Mutating a nanobody against a bacterial CRISPR-associated protein

The target is a bacterial CRISPR-associated protein: MSTYEIKLVSDNILKISFAAPAQNDQIVKDVNNQLKQMIENGELLGGELLKVNGPASLPVAMVIAHHVGHLYQAIACFDPKLAKYVVSIAHGDKYSIGDLIS

The starting nanobody, numbered sequentially along its chain, is: QVQLVESGGGLVQAGGSLRLSCAASGFTLSTYNGYWYRQAPGKEREWVAAINKDSSNTRYADSVKGRFTISRDNAKNTVYLQMNSLKPEDTAVYYCNVKRFLSSGDTIEYWGQGTQVTVSA

Co-folded model of the target and the binder:
């Protein structure tokens, strides 16, 4: 039974949510395994920008960043209060940390 | 000895085409995803294109979409980049990169030495 849902939509939006109740020690193991499978099957291939939308605890966010942080030139996380994606990881010149993206 | 070697770079006028090749020796590409990156003088290396190990998915940077095509021939142990409608801003050293993701979470990756592409106005 999955403790966390991870779906890639529109080629560049990672939709995430908590699922079956669990503590973070179990949830991060589940997230780690799901992301490894998505990378192995070519679903997460890399690109210019990955948008991440959904709730995450700090441990979950770090596991996500570990897997995708070097696959994409930039990672941006949705902030519900700003209603924008905030660039949190940037490796190239196109995006800077703190940029707001719709 | 394990190597990735890029070839096919050179000088071309704007609007022209080049085809880059990235040949692997000492290992088999069929379990690796293929990538092209480029680095212009004074800029950070940027991602250009990606292809998964069985060619079922490709991705492109917005700046090259519709002009560049990544492909692979696993029987020839080679990844390609067809570059059409070249612009002066495509001038860079182009690097081949291949990645294999292990069940441990670790990545095996190799880089080529790069091949220069220069697009004159």
């Amino acid at each position: 039974m999955s403790t966390y849902e991870i779906k890639l939509v529109s080629d560049n939006i990672l939709k995430i949510s908590f699922a079956a109740p669990a503590q973070n020690d179990q949830i991060v193991k589940d997230v780690n395994n799901q992301l490894k499978q998505m990378i192995e099957n070519g679903e997460l291939l890399g690109g210019e920008l990955l948008k991440v939308n959904g709730p995450a605890s700090l441990p979950v966010a770090m596991v996500i960043a570990h897997h995708v942080g070097h696959l994409y030139q930039a990672i941006a996380c949705f902030d519900p209060k700003l209603a924008k994606y905030v660039v949190s990881i940037a490796h190239g010149d196109k995006y800077s940390i703190g940029d707001l993206i719709s | 000895q394990v190597q990735l070697v890029e070839s096919g770079g050179g000088l071309v006028q704007a609007g022209g085409s080049l085809r880059l090749s990235c040949a692997a020796s000492g290992f088999t590409l069929s379990t690796y995803n293929g990538y092209w990156y480029r680095q212009a003088p004074g800029k950070e290396r940027e991602w250009v294109a990606a292809i998964n190990k069985d060619s079922s998915n490709t991705r492109y940077a917005d700046s090259v979409k519709g002009r560049f095509t990544i492909s692979r021939d696993n029987a020839k142990n080679t990844v390609y980049l067809q570059m059409n409608s070249l612009k002066p801003e495509d001038t860079a050293v182009y690097y081949c990169n291949v990645k294999r993701f292990l069940s441990s979470g670790d990545t095996i990756e190799y880089w080529g030495q790069g091949t220069q592409v220069t697009v004159s106005a």

All structures here are computed, so every effect on binding is a prediction rather than a measurement.

The first mutant, N33V/I51Y, appears to impair predicted binding severely. In the starting nanobody, N33 in CDR1 rests against target L45, and I51 in CDR2 just grazes the same leucine. The mutant has no reliable bound structure. The branched valine or the bulky tyrosine may distort this part of the binding surface, but their effects cannot be separated.

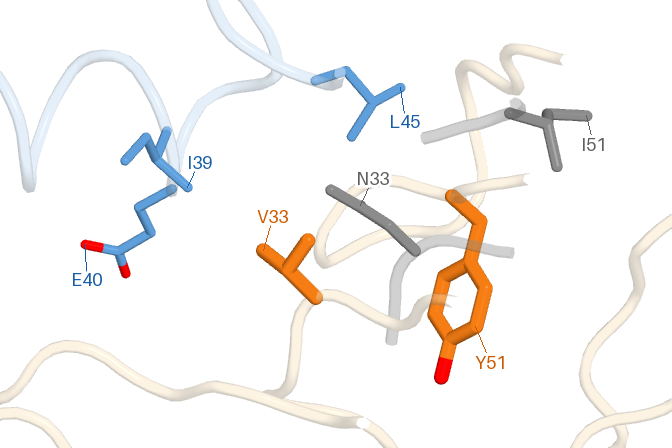
N33V/I51Y near target I39, E40 and L45, with old side chains in gray, new ones in orange and target residues in blue. Only one of the repeated predictions is pictured each time, with dashes for its possible hydrogen bonds; a bond that most other predictions lack is treated as absent in the text.

Following N57S/L102I, predicted binding is essentially unaltered, and the starting nanobody remains the working design. The shorter serine gives up N57's hydrogen bond to the backbone of target G42 and most of its contact with L45, while position 102 loses a faint touch on target K36. Binder K53 and R59 lose their salt bridges, but new contacts may compensate, including backbone hydrogen bonds with target Q73 and D11.

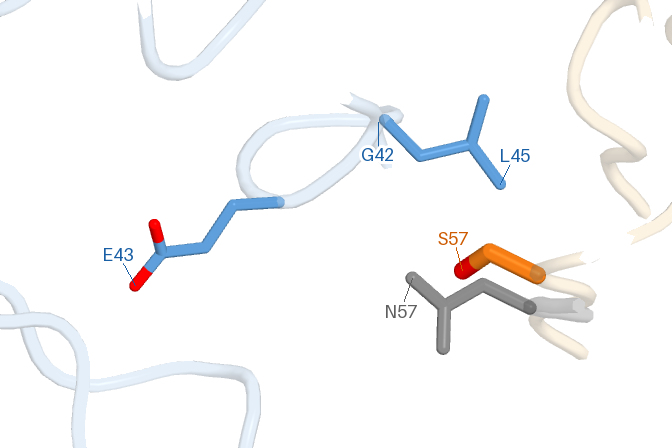
N57S beside target G42, E43 and L45.

Computed affinity after Y35Q/K53I turns out far lower. Binder Y35 lies against target L45 and hydrogen bonds to its backbone, while K53 forms a salt bridge with target E40. Glutamine lacks the ring and isoleucine lacks the charge, so either loss could explain why the mutant cannot be placed with confidence.

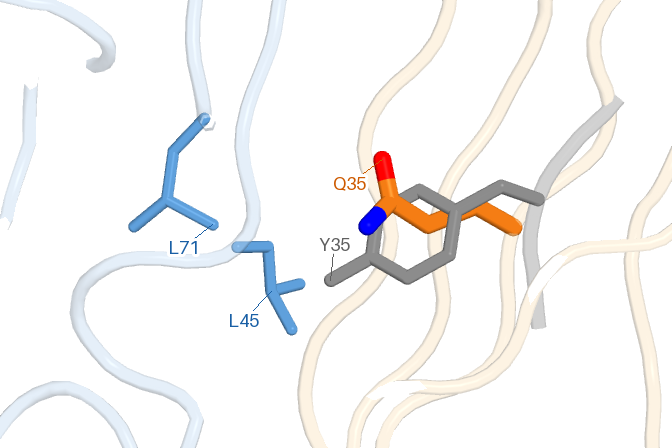
Y35Q beside target L45 and L71.

The Y35E/G105R mutant is predicted to be a far worse binder than the working design. Glutamate puts a charge where the tyrosine ring covered hydrophobic target L45. In CDR3, arginine replaces a flexible glycine that skims target K36 and H66, bringing bulk and positive charge near a lysine. Both could be costly, and no dependable complex emerges.

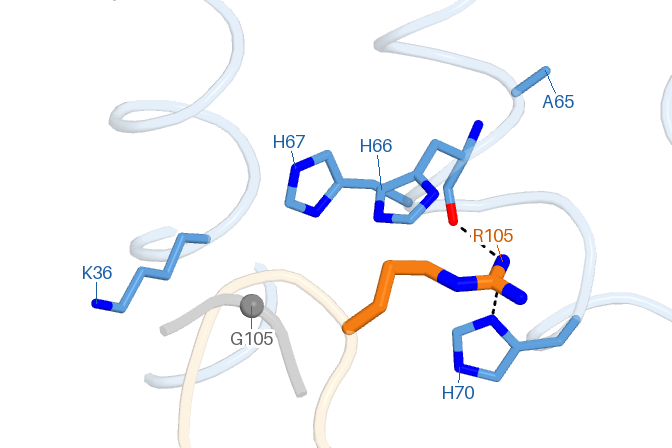
G105R near target K36, A65, H66, H67 and H70.

With A50G/I51E in place, the nanobody is expected to bind better, and this becomes the working design. Losing the alanine methyl loosens contact with target L45, as binder N33 and N52 also ease off that leucine, and E51 stays as peripheral as I51 was. Meanwhile, binder K53 adds a hydrogen bond to the backbone of target E40. CDR2 may be settling into a better position, though neither mutation can be credited alone.

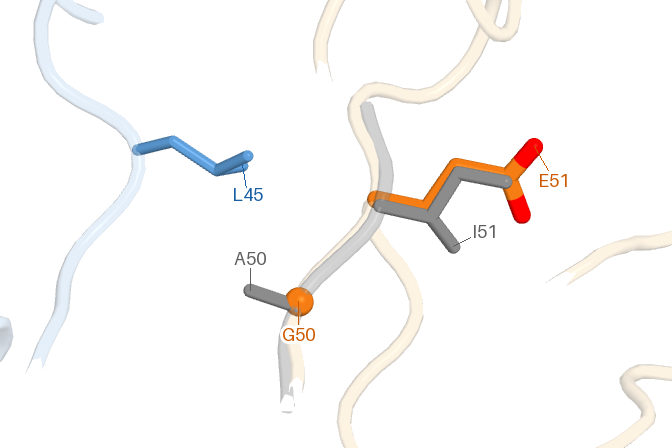
A50G/I51E beside target L45.

N33D/S103T appears to weaken modelled binding. The nanobody docks differently, with D33 against target L45 but also close to target D11, where the two negative charges may repel. The backbone hydrogen bond between binder S103 and target K36 disappears, leaving T103 with only a glancing contact at target S10.

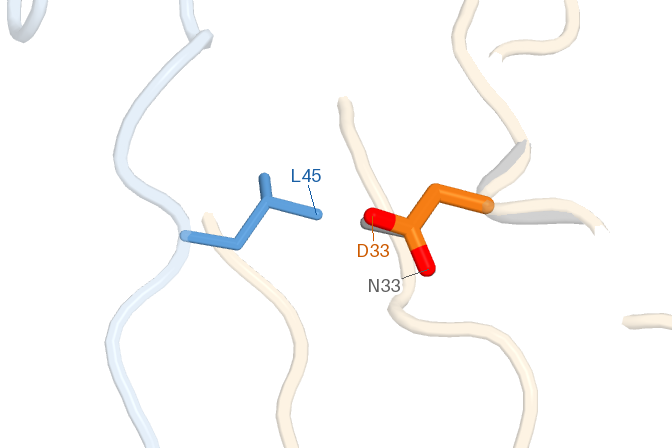
N33D beside target L45, with the old binder laid onto the new pose.

Following N57D/F101M, predicted binding is sharply reduced, with no trustworthy arrangement of the two proteins. Binder N57 hydrogen bonds to the backbone of target G42, and aspartate cannot donate a hydrogen bond as that amide can. Binder F101 covers target I39 and L71, a hydrophobic patch that a flexible methionine may fill less well than a flat ring.

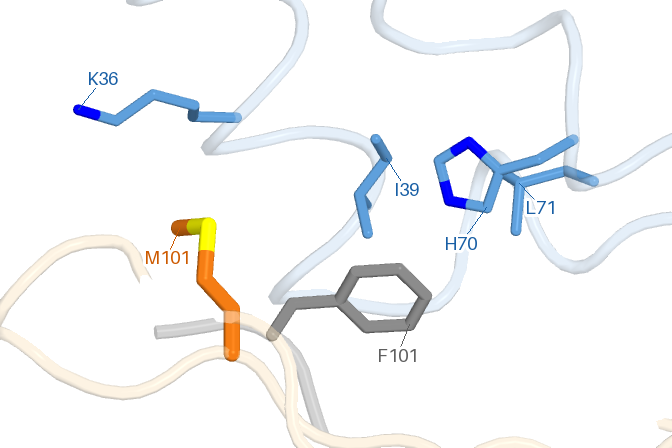
F101M near target K36, I39, H70 and L71, with the mutant laid onto the earlier design's pose.

Computed affinity after K99L/S103Y comes out much lower. Binder K99 only brushes target H70 and L71, and S103 makes its backbone hydrogen bond with target K36. A large tyrosine or the loss of the lysine's charge might reshape CDR3, but the mutant's placement is too uncertain to show what happens.

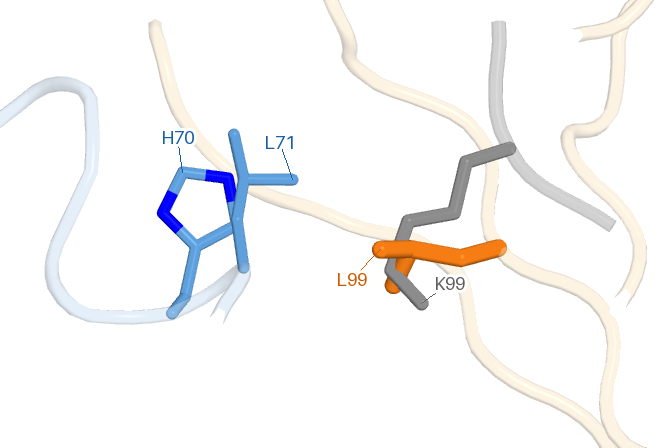
K99L beside target H70 and L71.

The L102F/S103R mutant is a better predicted binder than the working design, and both mutations are carried forward. R103 trades the backbone hydrogen bond with target K36 for a salt bridge with target E40, laying its long side chain against that glutamate. F102 lightly touches E40 too, and binder N33 regains its contact with target L45. A second positive partner for E40, alongside binder K53, is a likely source of the gain, although F102 may contribute.

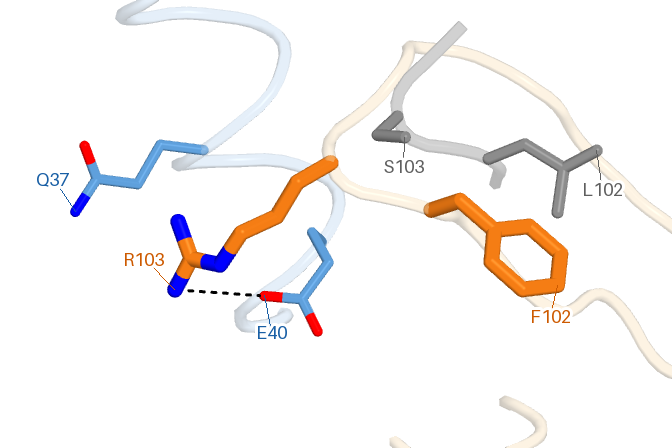
L102F/S103R beside target Q37 and E40.

With Y35R/G50S in place, the nanobody is expected to bind far worse, and it finds no convincing position on the target. Both mutations border target L45. Arginine is probably a poor substitute for a tyrosine that both covers the leucine and bonds to its backbone, while serine adds a polar side chain where there was none.

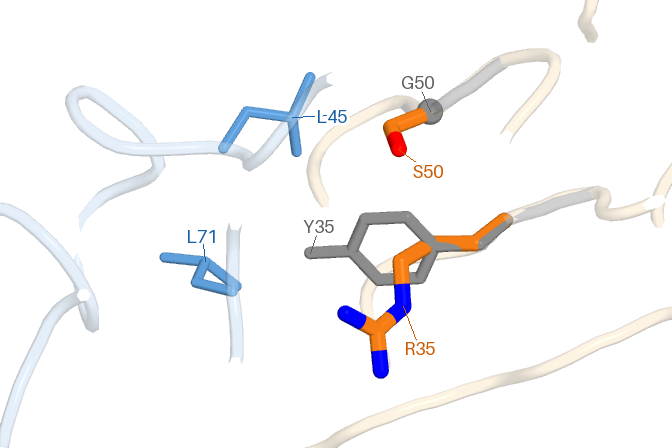
Y35R/G50S near target L45 and L71, with the mutant laid onto the earlier design's pose.

G50I/S104E appears to damage predicted binding badly. Binder G50 makes only slight contact with target L45, as S104 does with target K36. A glutamate could in principle pair with that lysine, but there is no reliable structure to support the idea. The branched isoleucine may simply need more room than exists beside L45.

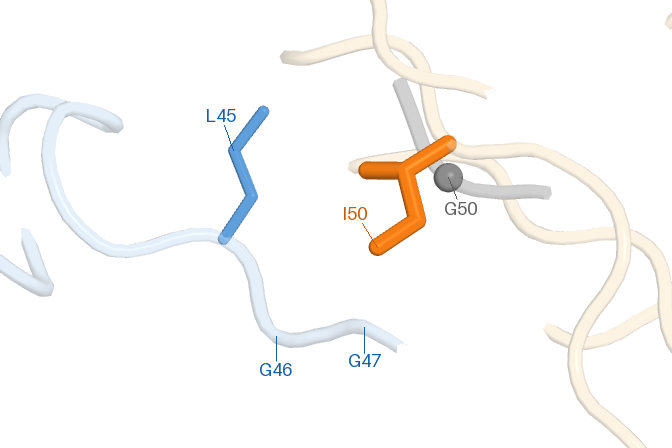
G50I beside target L45, G46 and G47.

Following F101W/F102L, modelled binding is greatly reduced. W101 still covers target I39 and L71, while the restored leucine at 102 grazes target K36 instead of E40. New contacts form with target N41, G42 and H66, but binder K53 loses both its salt bridge and its hydrogen bond to E40, and N33 slips off target L45. The altered CDR3 may shift the nanobody enough to exchange valuable contacts for poorer ones.

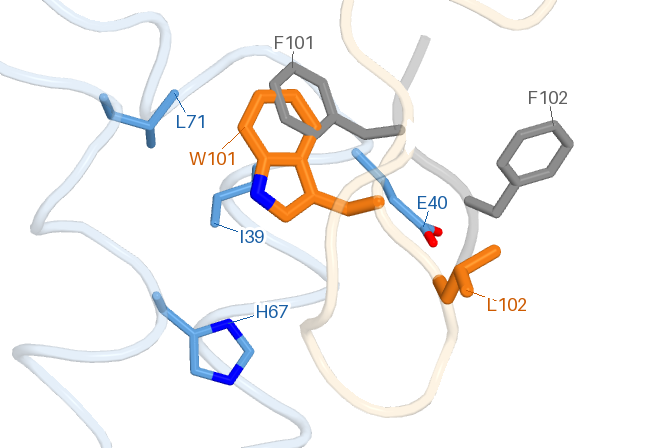
F101W/F102L near target I39, E40, H67 and L71.

Predicted affinity after T58L/F102V turns out far lower. Position 58 stays at the edge of target L45, and V102 loses the phenylalanine's light touch on target E40. Binder K53 again loses both bonds to E40. Since this mutant and the previous one both replace F102, its ring may indirectly support that pairing, though neither tests it alone.

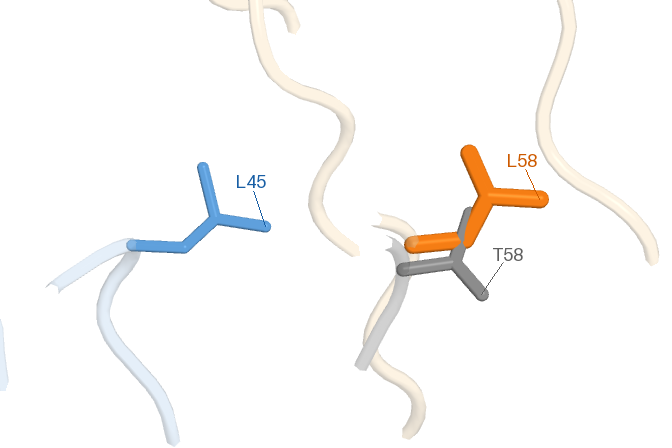
T58L beside target L45.

The G50A/F101Y mutant is predicted to be a worse binder than the working design. Alanine regains contact with target L45, but binder R59 comes off that leucine and binder W47 comes off target G46. Y101 lies against target I39 and E40 and no longer covers L71. The added methyl may displace its neighbors, or the added hydroxyl may suit the hydrophobic patch poorly.

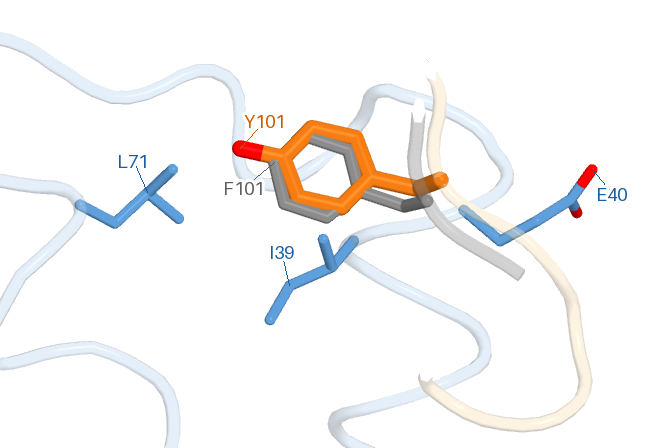
F101Y beside target I39, E40 and L71.

With N57S/S104T in place, expected binding is much weaker. Serine again loses the hydrogen bond to target G42 and most of the contact with L45. T104 remains marginal at target K36, and binder A61 parts from target E48. N57S was tolerated alongside L102I in the starting nanobody, so those losses at 57 are not a full explanation. The threonine or the changed background may matter.

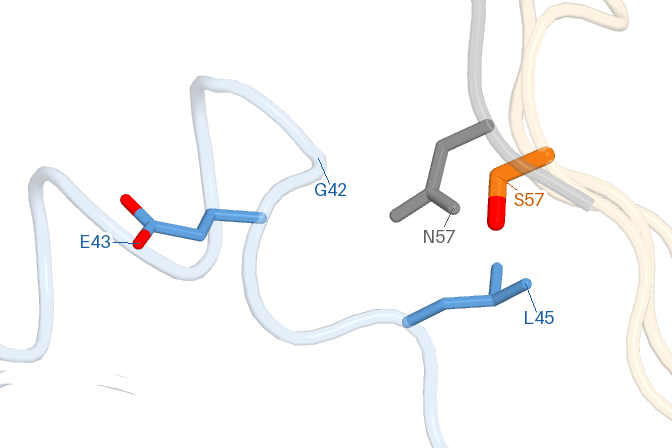
N57S near target G42, E43 and L45.

G50Y/R59N appears to impair computed binding heavily, leaving no well-defined complex. Binder R59 stretches across target D11 and L45 and forms a salt bridge with the aspartate, which a short, neutral asparagine cannot reproduce. A tyrosine at 50 may also crowd the target loop around L45.

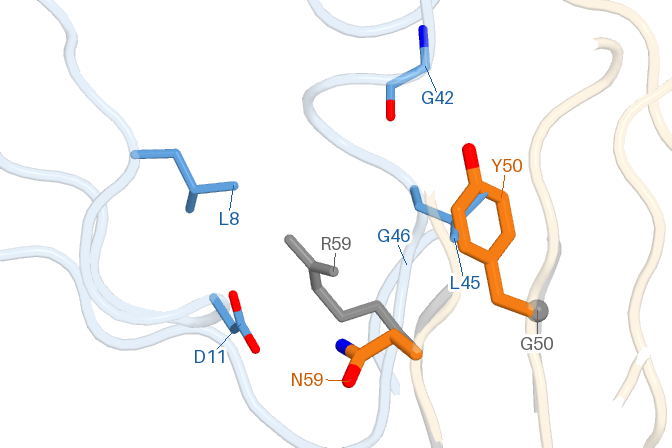
G50Y/R59N near target L8, D11, G42, L45 and G46, with the mutant laid onto the earlier design's pose.

Following T58I/K99H, predicted binding is enhanced, and the pair joins the working design. I58 only skims target L45, as the threonine did, and neither lysine nor histidine at 99 holds a consistent contact with the target in this background. The contacts do not explain the gain.

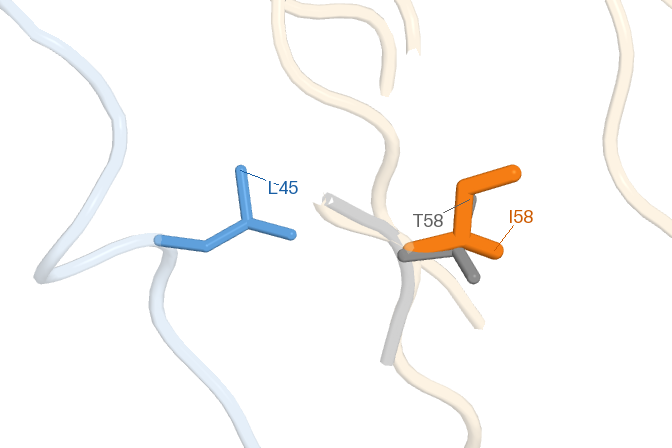
T58I beside target L45.

Modelled affinity after N52Y/N57W comes out far lower. Binder N57 now hydrogen bonds to the backbone of both target G42 and E43 while resting on L45, and N52 sits lightly against target N41, G42 and L45. Two large aromatic side chains probably fit poorly against this turn, and the mutant has no credible docked position.

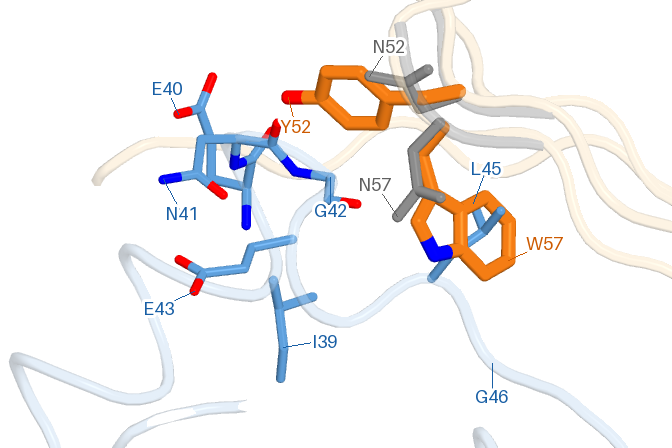
N52Y/N57W near target N41, G42, E43 and L45, with the mutant laid onto the earlier design's pose.

The G50F/K53R mutant is a much poorer predicted binder than the working design, again without a reliable complex. Arginine keeps the positive charge but may not match the geometry of K53's salt bridge and hydrogen bond to target E40. Phenylalanine also replaces a glycine close to target L45, so crowding alone could account for the loss.

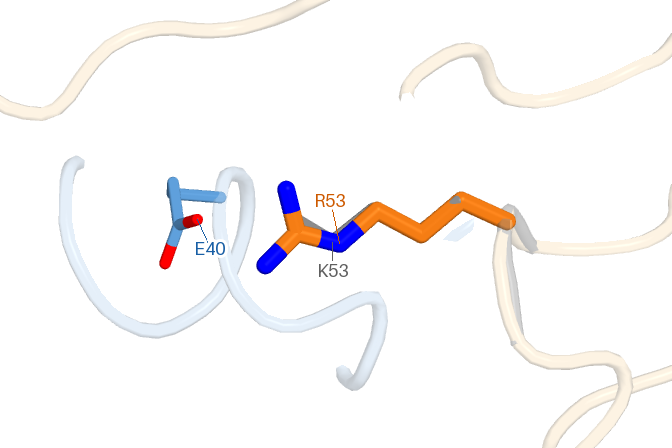
K53R beside target E40, with the mutant laid onto the earlier design's pose.

The best design overall carries A50G/I51E/T58I/K99H/L102F/S103R. It has a confidently modelled interface and is predicted to bind far better than the starting nanobody.

Its sequence is: QVQLVESGGGLVQAGGSLRLSCAASGFTLSTYNGYWYRQAPGKEREWVAGENKDSSNIRYADSVKGRFTISRDNAKNTVYLQMNSLKPEDTAVYYCNVHRFFRSGDTIEYWGQGTQVTVSA

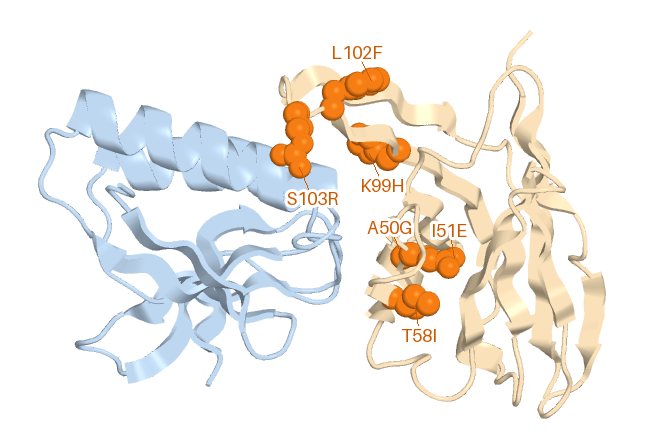
The whole final complex, with the target in pale blue, the binder in pale orange and side chains that differ from the start as orange spheres.

The predictions favor a binder that surrounds target L45 and hydrogen bonds to the backbone of its loop. Tyrosine at binder position 35 and asparagine at 57 each do both, while arginine at 59 spans target L45 and D11. Glycine at 50 seems to leave the loop room. The framework extends this surface, with W47 against target G46, G47 and Q73, A61 and D62 at target E48, and E44 at target G92 and D93, though these four binder positions were never varied.

On the neighboring helices, the predictions favor positive side chains at target E40, supplied by binder K53 and R103, and a phenylalanine at 101 over target I39 and L71. Phenylalanine is also preferred at 102 despite its light contact, and binder S104 adds a backbone hydrogen bond with target K36. Binder E51, I58 and H99 accompany predicted gains without a clear role at the interface.

The predictions argue against replacing binder Y35 with glutamine or a charged residue, adding bulk at 50, 52 or 57, placing an acid at 33 near target D11, or substituting F101. Because every mutant changes two positions, these preferences are inferences. The recurring pattern is that modelled binding does best with an uncrowded fit around target L45 and positive charge held against target E40.